Designing a minibinder against a DUF6879 protein

A tyrosine near the N-terminus of the target, a DUF6879 domain-containing protein from Actinomycetota, sits on a helix and offers both a ring to pack against and a hydroxyl for hydrogen bonding.

Target sequence: MTYAELLDAFEGAHSEVFRLEVQQSYAGVPDPGWEAWKAGRSLPTRTADTDEWLAKTAAKIAAGVRWIRVIVVDWPLDEYLRYALAAYEAHVAVGEKVYVVDRDVDPALASLVDDFWMIDEEFVAIMRFDAEHRPVGPAAPQGPVDKFIARRDLVLANASSLSEWVADHREQLSA

Starting binder, 67 residues: MSEEERAERRAKKRKFREVYRLWREALEDPDADEDEIDDLLLELFELGSYFSDNPEEGMLGVLMSED

Predicted starting complex, target first:
Amino acid sequence: MTYAELLDAFEGAHSEVFRLEVQQSYAGVPDPGWEAWKAGRSLPTRTADTDEWLAKTAAKIAAGVRWIRVIVVDWPLDEYLRYALAAYEAHVAVGEKVYVVDRDVDPALASLVDDFWMIDEEFVAIMRFDAEHRPVGPAAPQGPVDKFIARRDLVLANASSLSEWVADHREQLSA
Amino acid sequence: MSEEERAERRAKKRKFREVYRLWREALEDPDADEDEIDDLLLELFELGSYFSDNPEEGMLGVLMSED
């Protein structure tokens, strides 16, 4: 699978775009927000006016597409995830539905090891990463889309919204 | 946004598209050095970070844009 195929799927999205994130760090690539976080500086302000991806996300949401992201967290919480959860507030601000789930709340979640995009319950791209957390490109799924629909439904059944999850874990996020 | 900032963004998008083409060509070239392919991909993510906090989403955002 190529980035061009994934791009065509995003452009054709008309009902739902779903992302599962299971990596605990994406720090293998340049990330100015992560560098600011590590330095104790304020995160960059991101909006649909200044961020190309958020502009595209916002346009699809305005057209009626549901845009959903679920972040699976493992404990103890990786510092990159602490940063990422703070950074995802910009996605919520453009209308993306962002959820968090603790892997250990249901034994069925133990097998969730692939990041993926699923578009309109028809197109799935496995997002691959190397041992240094660098993206290596999308791959075609192994098996029918029904397995990915079931994974989405499982994580959503166990997830909290980003704001609810942060409120419930405020002490642990400060540690 | 200043005209200087707008010009920088346009230049970054043009550079991104150039590097993307080179990376795609290198992937299909049986004689291409794997270190060169990796360096091109890292450059794409560096340029993508100018357009989004998530470099991979920054790359997709630029590719979805028309210039």
């Amino acid at each position: 699978m190529t980035y061009a195929e994934l791009l065509d799927a995003f452009e054709g999205a008309h009902s739902e775009v779903f992302r599962l994130e299971v990596q605990q760090s994406y720090a293998g690539v340049p990330d100015p927000g992560w560098e600011a976080w590590k330095a104790g500086r304020s995160l960059p302000t991101r909006t649909a006016d200044t961020d190309e991806w958020l502009a595209k996300t916002a346009a699809k949401i305005a057209a009626g597409v549901r845009w959903i992201r679920v972040i699976v967290v493992d404990w103890p919480l990786d510092e990159y995830l602490r940063y990422a959860l703070a950074a995802y507030e910009a996605h919520v601000a453009v209308g993306e539905k962002v959820y968090v789930v603790d892997r250990d709340v249901d034994p069925a979640l133990a097998s969730l090891v692939d990041d993926f995009w699923m578009i309109d319950e028809e197109f799935v791209a496995i997002m691959r990463f190397d041992a240094e957390h660098r993206p290596v490109g999308p791959a075609a799924p192994q098996g029918p889309v029904d397995k990915f629909i079931a994974r989405r439904d499982l994580v959503l059944a166990n997830a909290s919204s980003l704001s609810e999850w942060v409120a419930d874990h405020r002490e642990q996020l400060s540690a | 946004m200043s005209e200087e900032e707008r010009a920088e963004r346009r230049a970054k998008k043009r550079k991104f598209r150039e590097v993307y083409r080179l990376w795609r060509e290198a992937l299909e070239d049986p004689d291409a050095d794997e270190d060169e392919i990796d360096d091109l991909l890292l450059e794409l993510f560096e340029l993508g970070s100018y357009f989004s906090d998530n470099p991979e989403e920054g790359m997709l955002g630029v590719l979805m844009s028309e210039d």

All structures and outcomes here are computed predictions, and none has been checked by experiment. Each variant is made from the template, the best design so far, and substitutions are always in the binder.

1. What does Glu46Ile + Leu60Met do? These positions lie in helices 2 and 3, and their original contacts are unknown because the starting binder cannot be placed reliably. Result: The variant comes out far ahead in the prediction and becomes the template. Ile46 rests against target Pro30, while Met60 nestles among target Tyr3, Leu6, Leu7, Phe10 and Trp53. Both side chains plausibly suit these nonpolar surfaces, though their contributions cannot be separated.

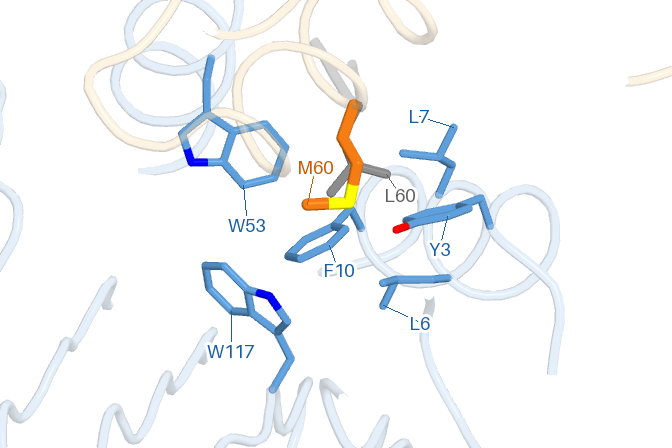
Leu60Met, with the old side chain gray, the new one orange, and target residues including Tyr3, Phe10 and Trp53 blue. Throughout, dashed lines are the polar contacts of just the one model drawn; the text goes by what most predictions agree on, which may be fewer bonds.

2. How does Phe45Leu + Ser49Ala fare in helix 2? Phe45 touches target Tyr3, Val29 and Pro135; Ser49 meets target Asp31 and hydrogen-bonds to Arg46 and the Pro30 backbone. Result: It scores above the template and replaces it. Leu45 keeps target Val29 and Pro135, Ala49 keeps Asp31, and binder Leu41 and Ser52 now reach target Val136 and Asp51, respectively. Smaller side chains may let the helix settle more comfortably.

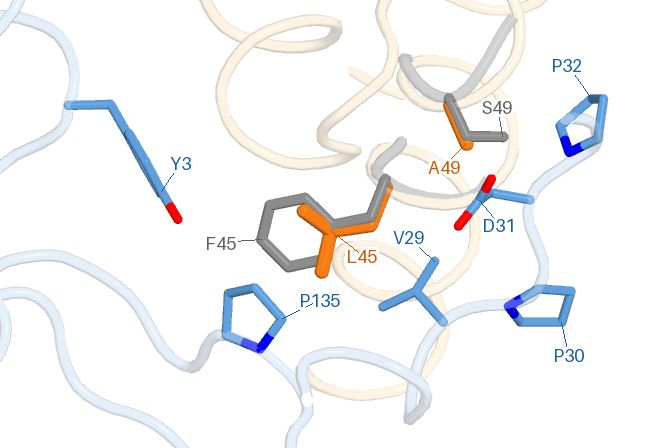
Phe45Leu + Ser49Ala beside target Tyr3, Val29, Pro30, Asp31 and Pro135.

3. What follows from Ile46Val + Ala49Ile, where the old residues touch target Pro30 and Asp31? Result: The pair falls far behind in the prediction. Both contacts persist, but binder Tyr50 and Asp53 lose backbone hydrogen bonds to target Arg46 and Asp51. A branched residue at 49 may crowd the helix end, or valine may cover Pro30 less well.

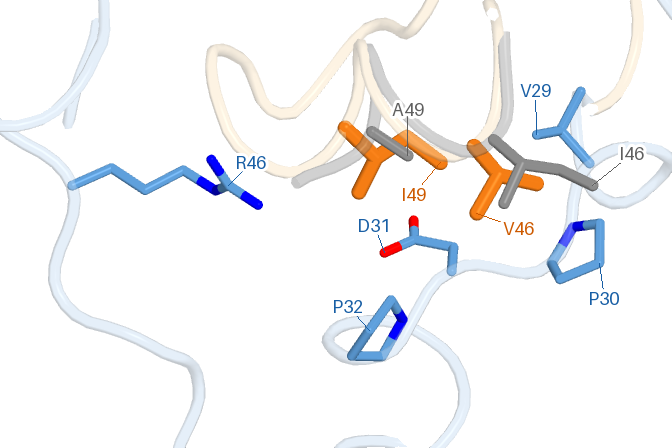
Ile46Val + Ala49Ile with target Pro30, Asp31 and Arg46.

4. How does helix 3 respond to Glu56Phe + Glu57Asp? Glu56 hydrogen-bonds to target Tyr3, while Glu57 hydrogen-bonds to target Trp53 and forms a salt bridge with Arg69. Result: This variant scores far below the template. The binder shifts, with Phe56 against target Tyr3, Leu6 and Trp117, and Asp57 paired with target Arg46. Losing the glutamates' polar contacts probably outweighs the new packing.

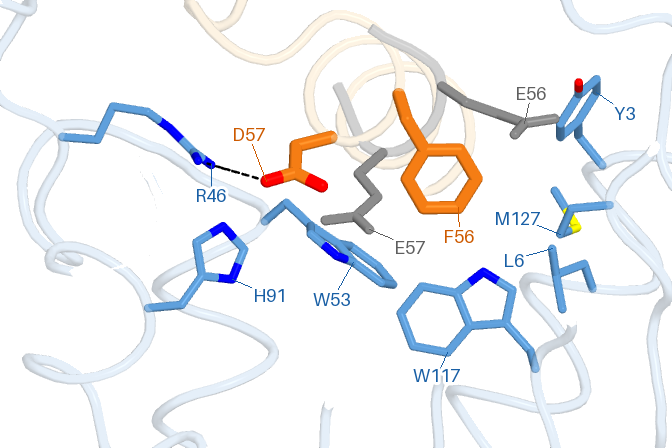
Glu56Phe + Glu57Asp among target Tyr3, Arg46, Trp53 and Trp117.

5. What about Asn54Tyr + Ser65Pro, both in loops? Asn54 has no consistent partner, and Ser65 only grazes target Glu52 and Lys56. Result: The prediction puts it far behind, with no reliable placement. The old contacts do not explain this, although either substitution might disturb the backbone flanking helix 3.

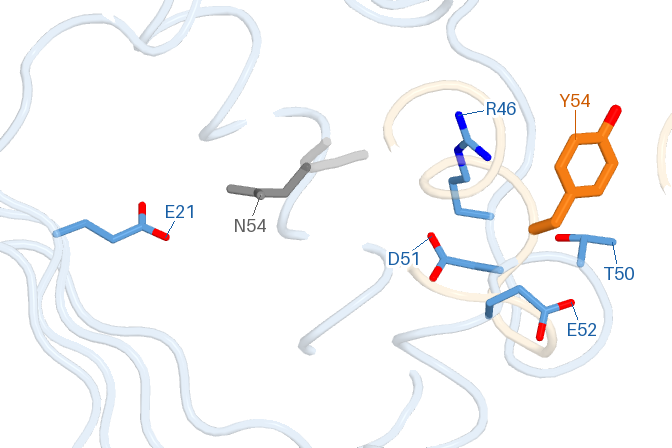
Asn54Tyr, with the variant laid onto the template's pose, near target Arg46, Asp51 and Glu52.

6. Where does Phe51Trp + Glu57Ile land? Phe51, ending helix 2, lies against target Glu52, and Glu57 engages target Trp53, Arg69 and Trp117. Result: Far below the template, again without a trustworthy pose. Isoleucine's side chain can make neither the salt bridge nor the hydrogen bond, and tryptophan may be too bulky.

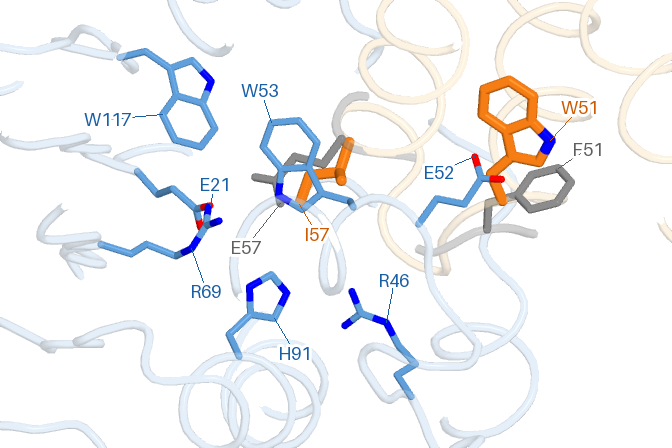
Phe51Trp + Glu57Ile with target Glu52, Trp53, Arg69 and Trp117.

7. What happens with Trp23Tyr + Ile46Glu + Met60Phe, one substitution per helix? Trp23 touches target Tyr3, Ile46 covers target Pro30, and Met60 fills the pocket around target Phe10. Result: The variant comes out far behind. It docks differently, with Tyr23 at target Pro32, Phe60 at target Val29 and Glu46 disengaged. A charge at 46 or a rigid ring at 60 may spoil the earlier fit.

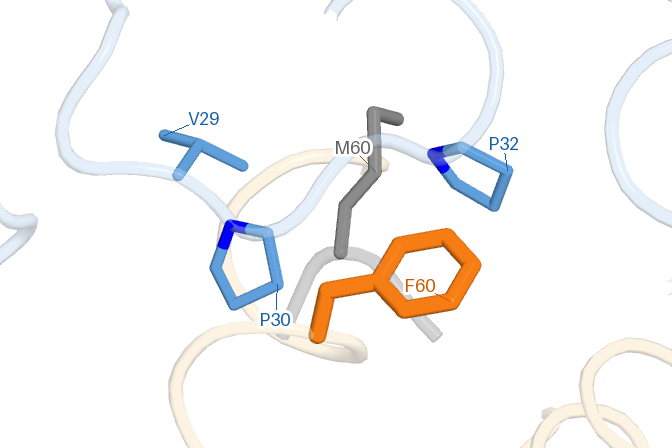
Met60Phe, with the old binder laid onto the new pose, near target Val29, Pro30 and Pro32.

8. How does Leu41Ala + Ala49Lys compare? In helix 2, Leu41 contacts target Val136 and Ala49 contacts target Asp31. Result: It scores far below the template. Lys49 gains a salt bridge to Asp31, but Ala41 loses touch with the target, and binder Asp53 leaves target Tyr83 and Ala87. The charge pair apparently cannot offset lost packing or added bulk.

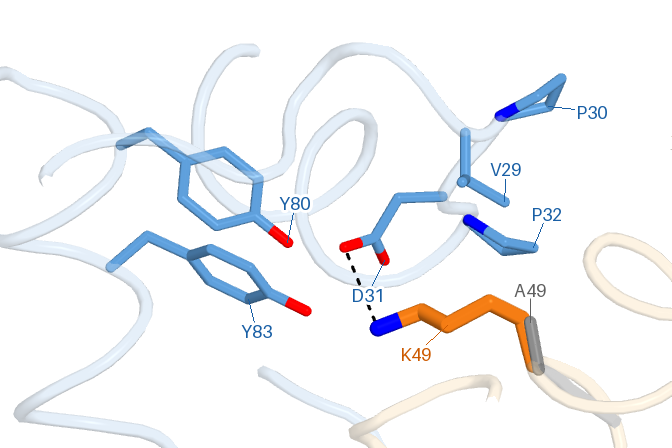
Ala49Lys beside target Asp31, Tyr80 and Tyr83.

9. What does Arg14Lys + Phe16Leu + Trp23Tyr do in helix 1? Of the three, only Trp23 consistently touches the target, at Tyr3. Result: It comes out ahead and becomes the template. Tyr23 keeps that contact, binder Leu41 joins it, and binder Tyr20 hydrogen-bonds to the backbone of target Ala4. Lys14 and Leu16 still lack partners, so the benefit may come from subtle repacking, with no single substitution identifiable as the cause.

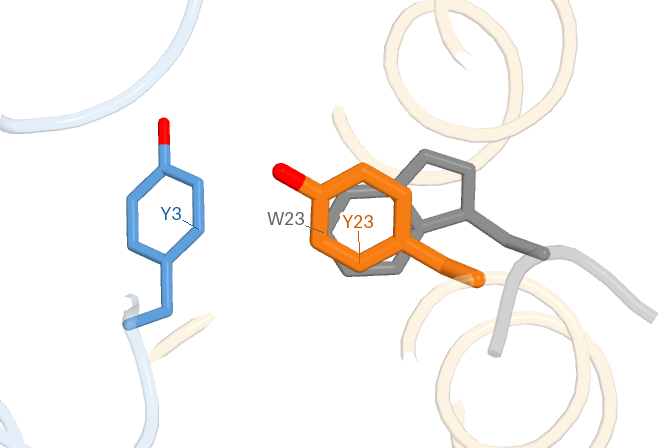
Trp23Tyr next to target Tyr3.

10. What is the effect of Arg9Thr + Phe51Tyr? Arg9, in helix 1, hydrogen-bonds to the backbone of target Thr50, and Phe51 makes a backbone hydrogen bond to target Arg46. Result: The variant scores below the template. Thr9 has no steady partner, and Tyr51 only brushes target Arg46, Thr50 and Asp51. The lost hydrogen bonds are a likely cause.

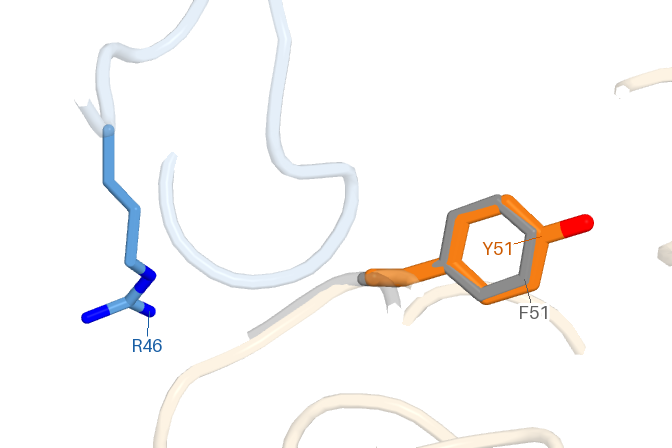
Phe51Tyr next to target Arg46.

11. How does Tyr23Leu + Glu56Tyr perform? Both old residues touch target Tyr3, Glu56 with a hydrogen bond. Result: It finishes far behind in the prediction. Both replacements still meet Tyr3, and Tyr56 adds target Met127, but the hydrogen bond disappears and binder Leu41 and Met60 lose Tyr3. As in variant 4, a ring seems a poor replacement for Glu56.

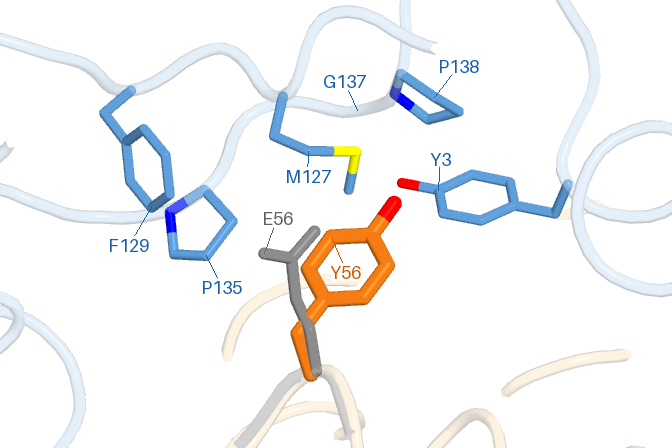
Glu56Tyr among target Tyr3, Met127 and Pro135.

12. What comes of Tyr20Phe + Leu27Glu in helix 1? Tyr20 bonds to the backbone of target Ala4, while Leu27 has no regular contact. Result: The variant is about level with the template, which stays. Phe20 lies against target Tyr3 and Leu7, and Glu27 skims target Thr2. New packing may compensate for the missing hydroxyl.

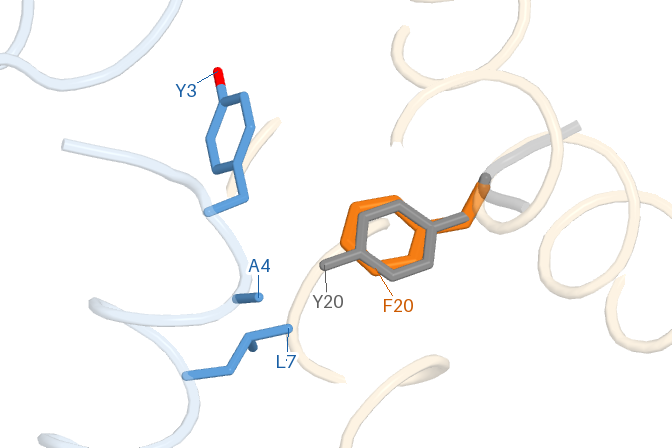
Tyr20Phe with target Tyr3, Ala4 and Leu7.

13. Where does Leu42Ile + Asp53Asn stand? Leu42, in helix 2, touches target Arg134; Asp53, in the following loop, meets target Ala87 and hydrogen-bonds to His91. Result: The prediction is roughly a tie, and the template is kept. Ile42 loses its contact, while Asn53 hydrogen-bonds to target Arg46 instead. Both positions appear to tolerate these conservative changes.

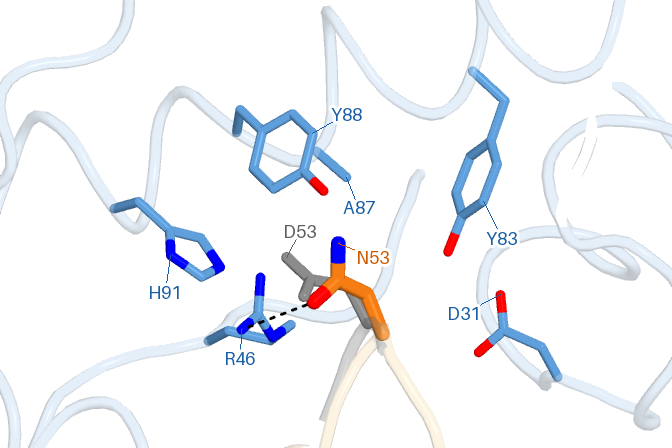
Asp53Asn near target Arg46, Ala87 and His91.

14. What does Glu57Trp + Met64Glu bring to helix 3? Glu57 pairs with target Arg69, and Met64 spans target Leu7, Phe10, Glu11 and Lys56. Result: It scores far below the template. Trp57 packs against target Trp53, Arg69, Tyr88 and His91 but loses the salt bridge. Glu64 pairs with target Lys56, yet gives up Leu7 and Phe10 and approaches the negative Glu11. Either exchange could account for the drop.

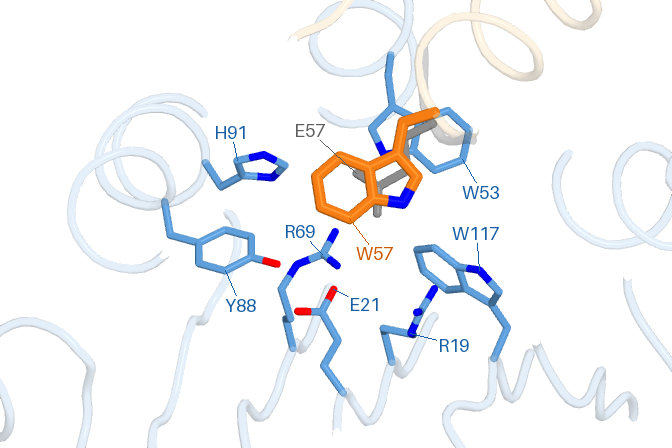
Glu57Trp among target Trp53, Arg69, Tyr88 and His91.

15. How does Leu45Pro + Leu63Lys + Met64Ala turn out? Leu45 touches target Val29 and Pro135, while Leu63 and Met64, in helix 3, share target Leu7. Result: It comes out far behind. The binder adopts another pose, where Pro45 and Ala64 lack stable contacts and Lys63 scarcely reaches target Glu52. Lost hydrophobic packing is a likely reason, and proline may also distort helix 2.

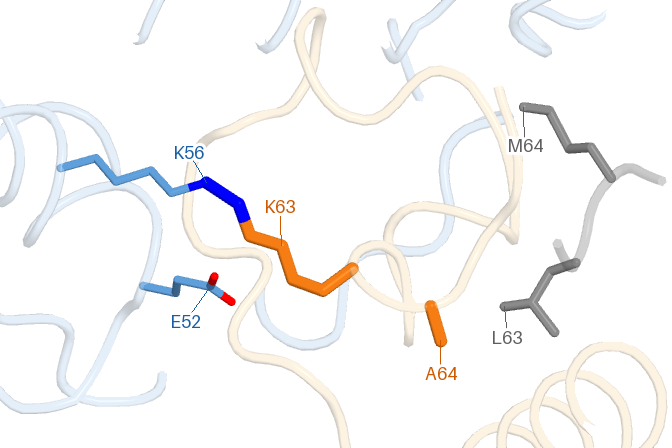
Leu63Lys + Met64Ala, with the old binder laid onto the new pose, near target Glu52 and Lys56.

The best design is variant 9, carrying Arg14Lys + Phe16Leu + Trp23Tyr + Phe45Leu + Glu46Ile + Ser49Ala + Leu60Met. It scores far above the start and has a confidently predicted interface.

Final sequence: MSEEERAERRAKKKKLREVYRLYREALEDPDADEDEIDDLLLELLILGAYFSDNPEEGMMGVLMSED

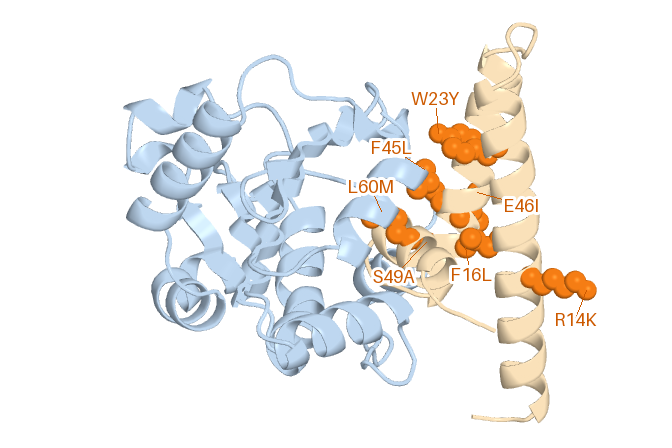
The final complex, with the target pale blue, the binder pale orange, and side chains that differ from the start as orange spheres.

The predictions favor a binder whose helix 3 covers the target's hydrophobic patch around Tyr3, Leu7, Phe10 and Trp53 with flexible nonpolar side chains: Met60, Leu63 and Met64. Beside these, they favor glutamates at binder positions 56 and 57, for polar contacts with target Tyr3, Trp53 and Arg69. Helix 2 does best with aliphatic Leu41, Leu45 and Ile46 and a small Ala49 against the target's Val29 to Asp31 loop, Pro135 and Val136. In helix 1, the favored design sets Tyr23 against target Tyr3 and extends Arg9 to target Thr50.

The changes to avoid are bulk at binder position 49, larger rings at 51, replacement of either glutamate, charges at the nonpolar contacts, and proline at 45 or 65. Because every variant combines substitutions, each of these single-position preferences remains an inference.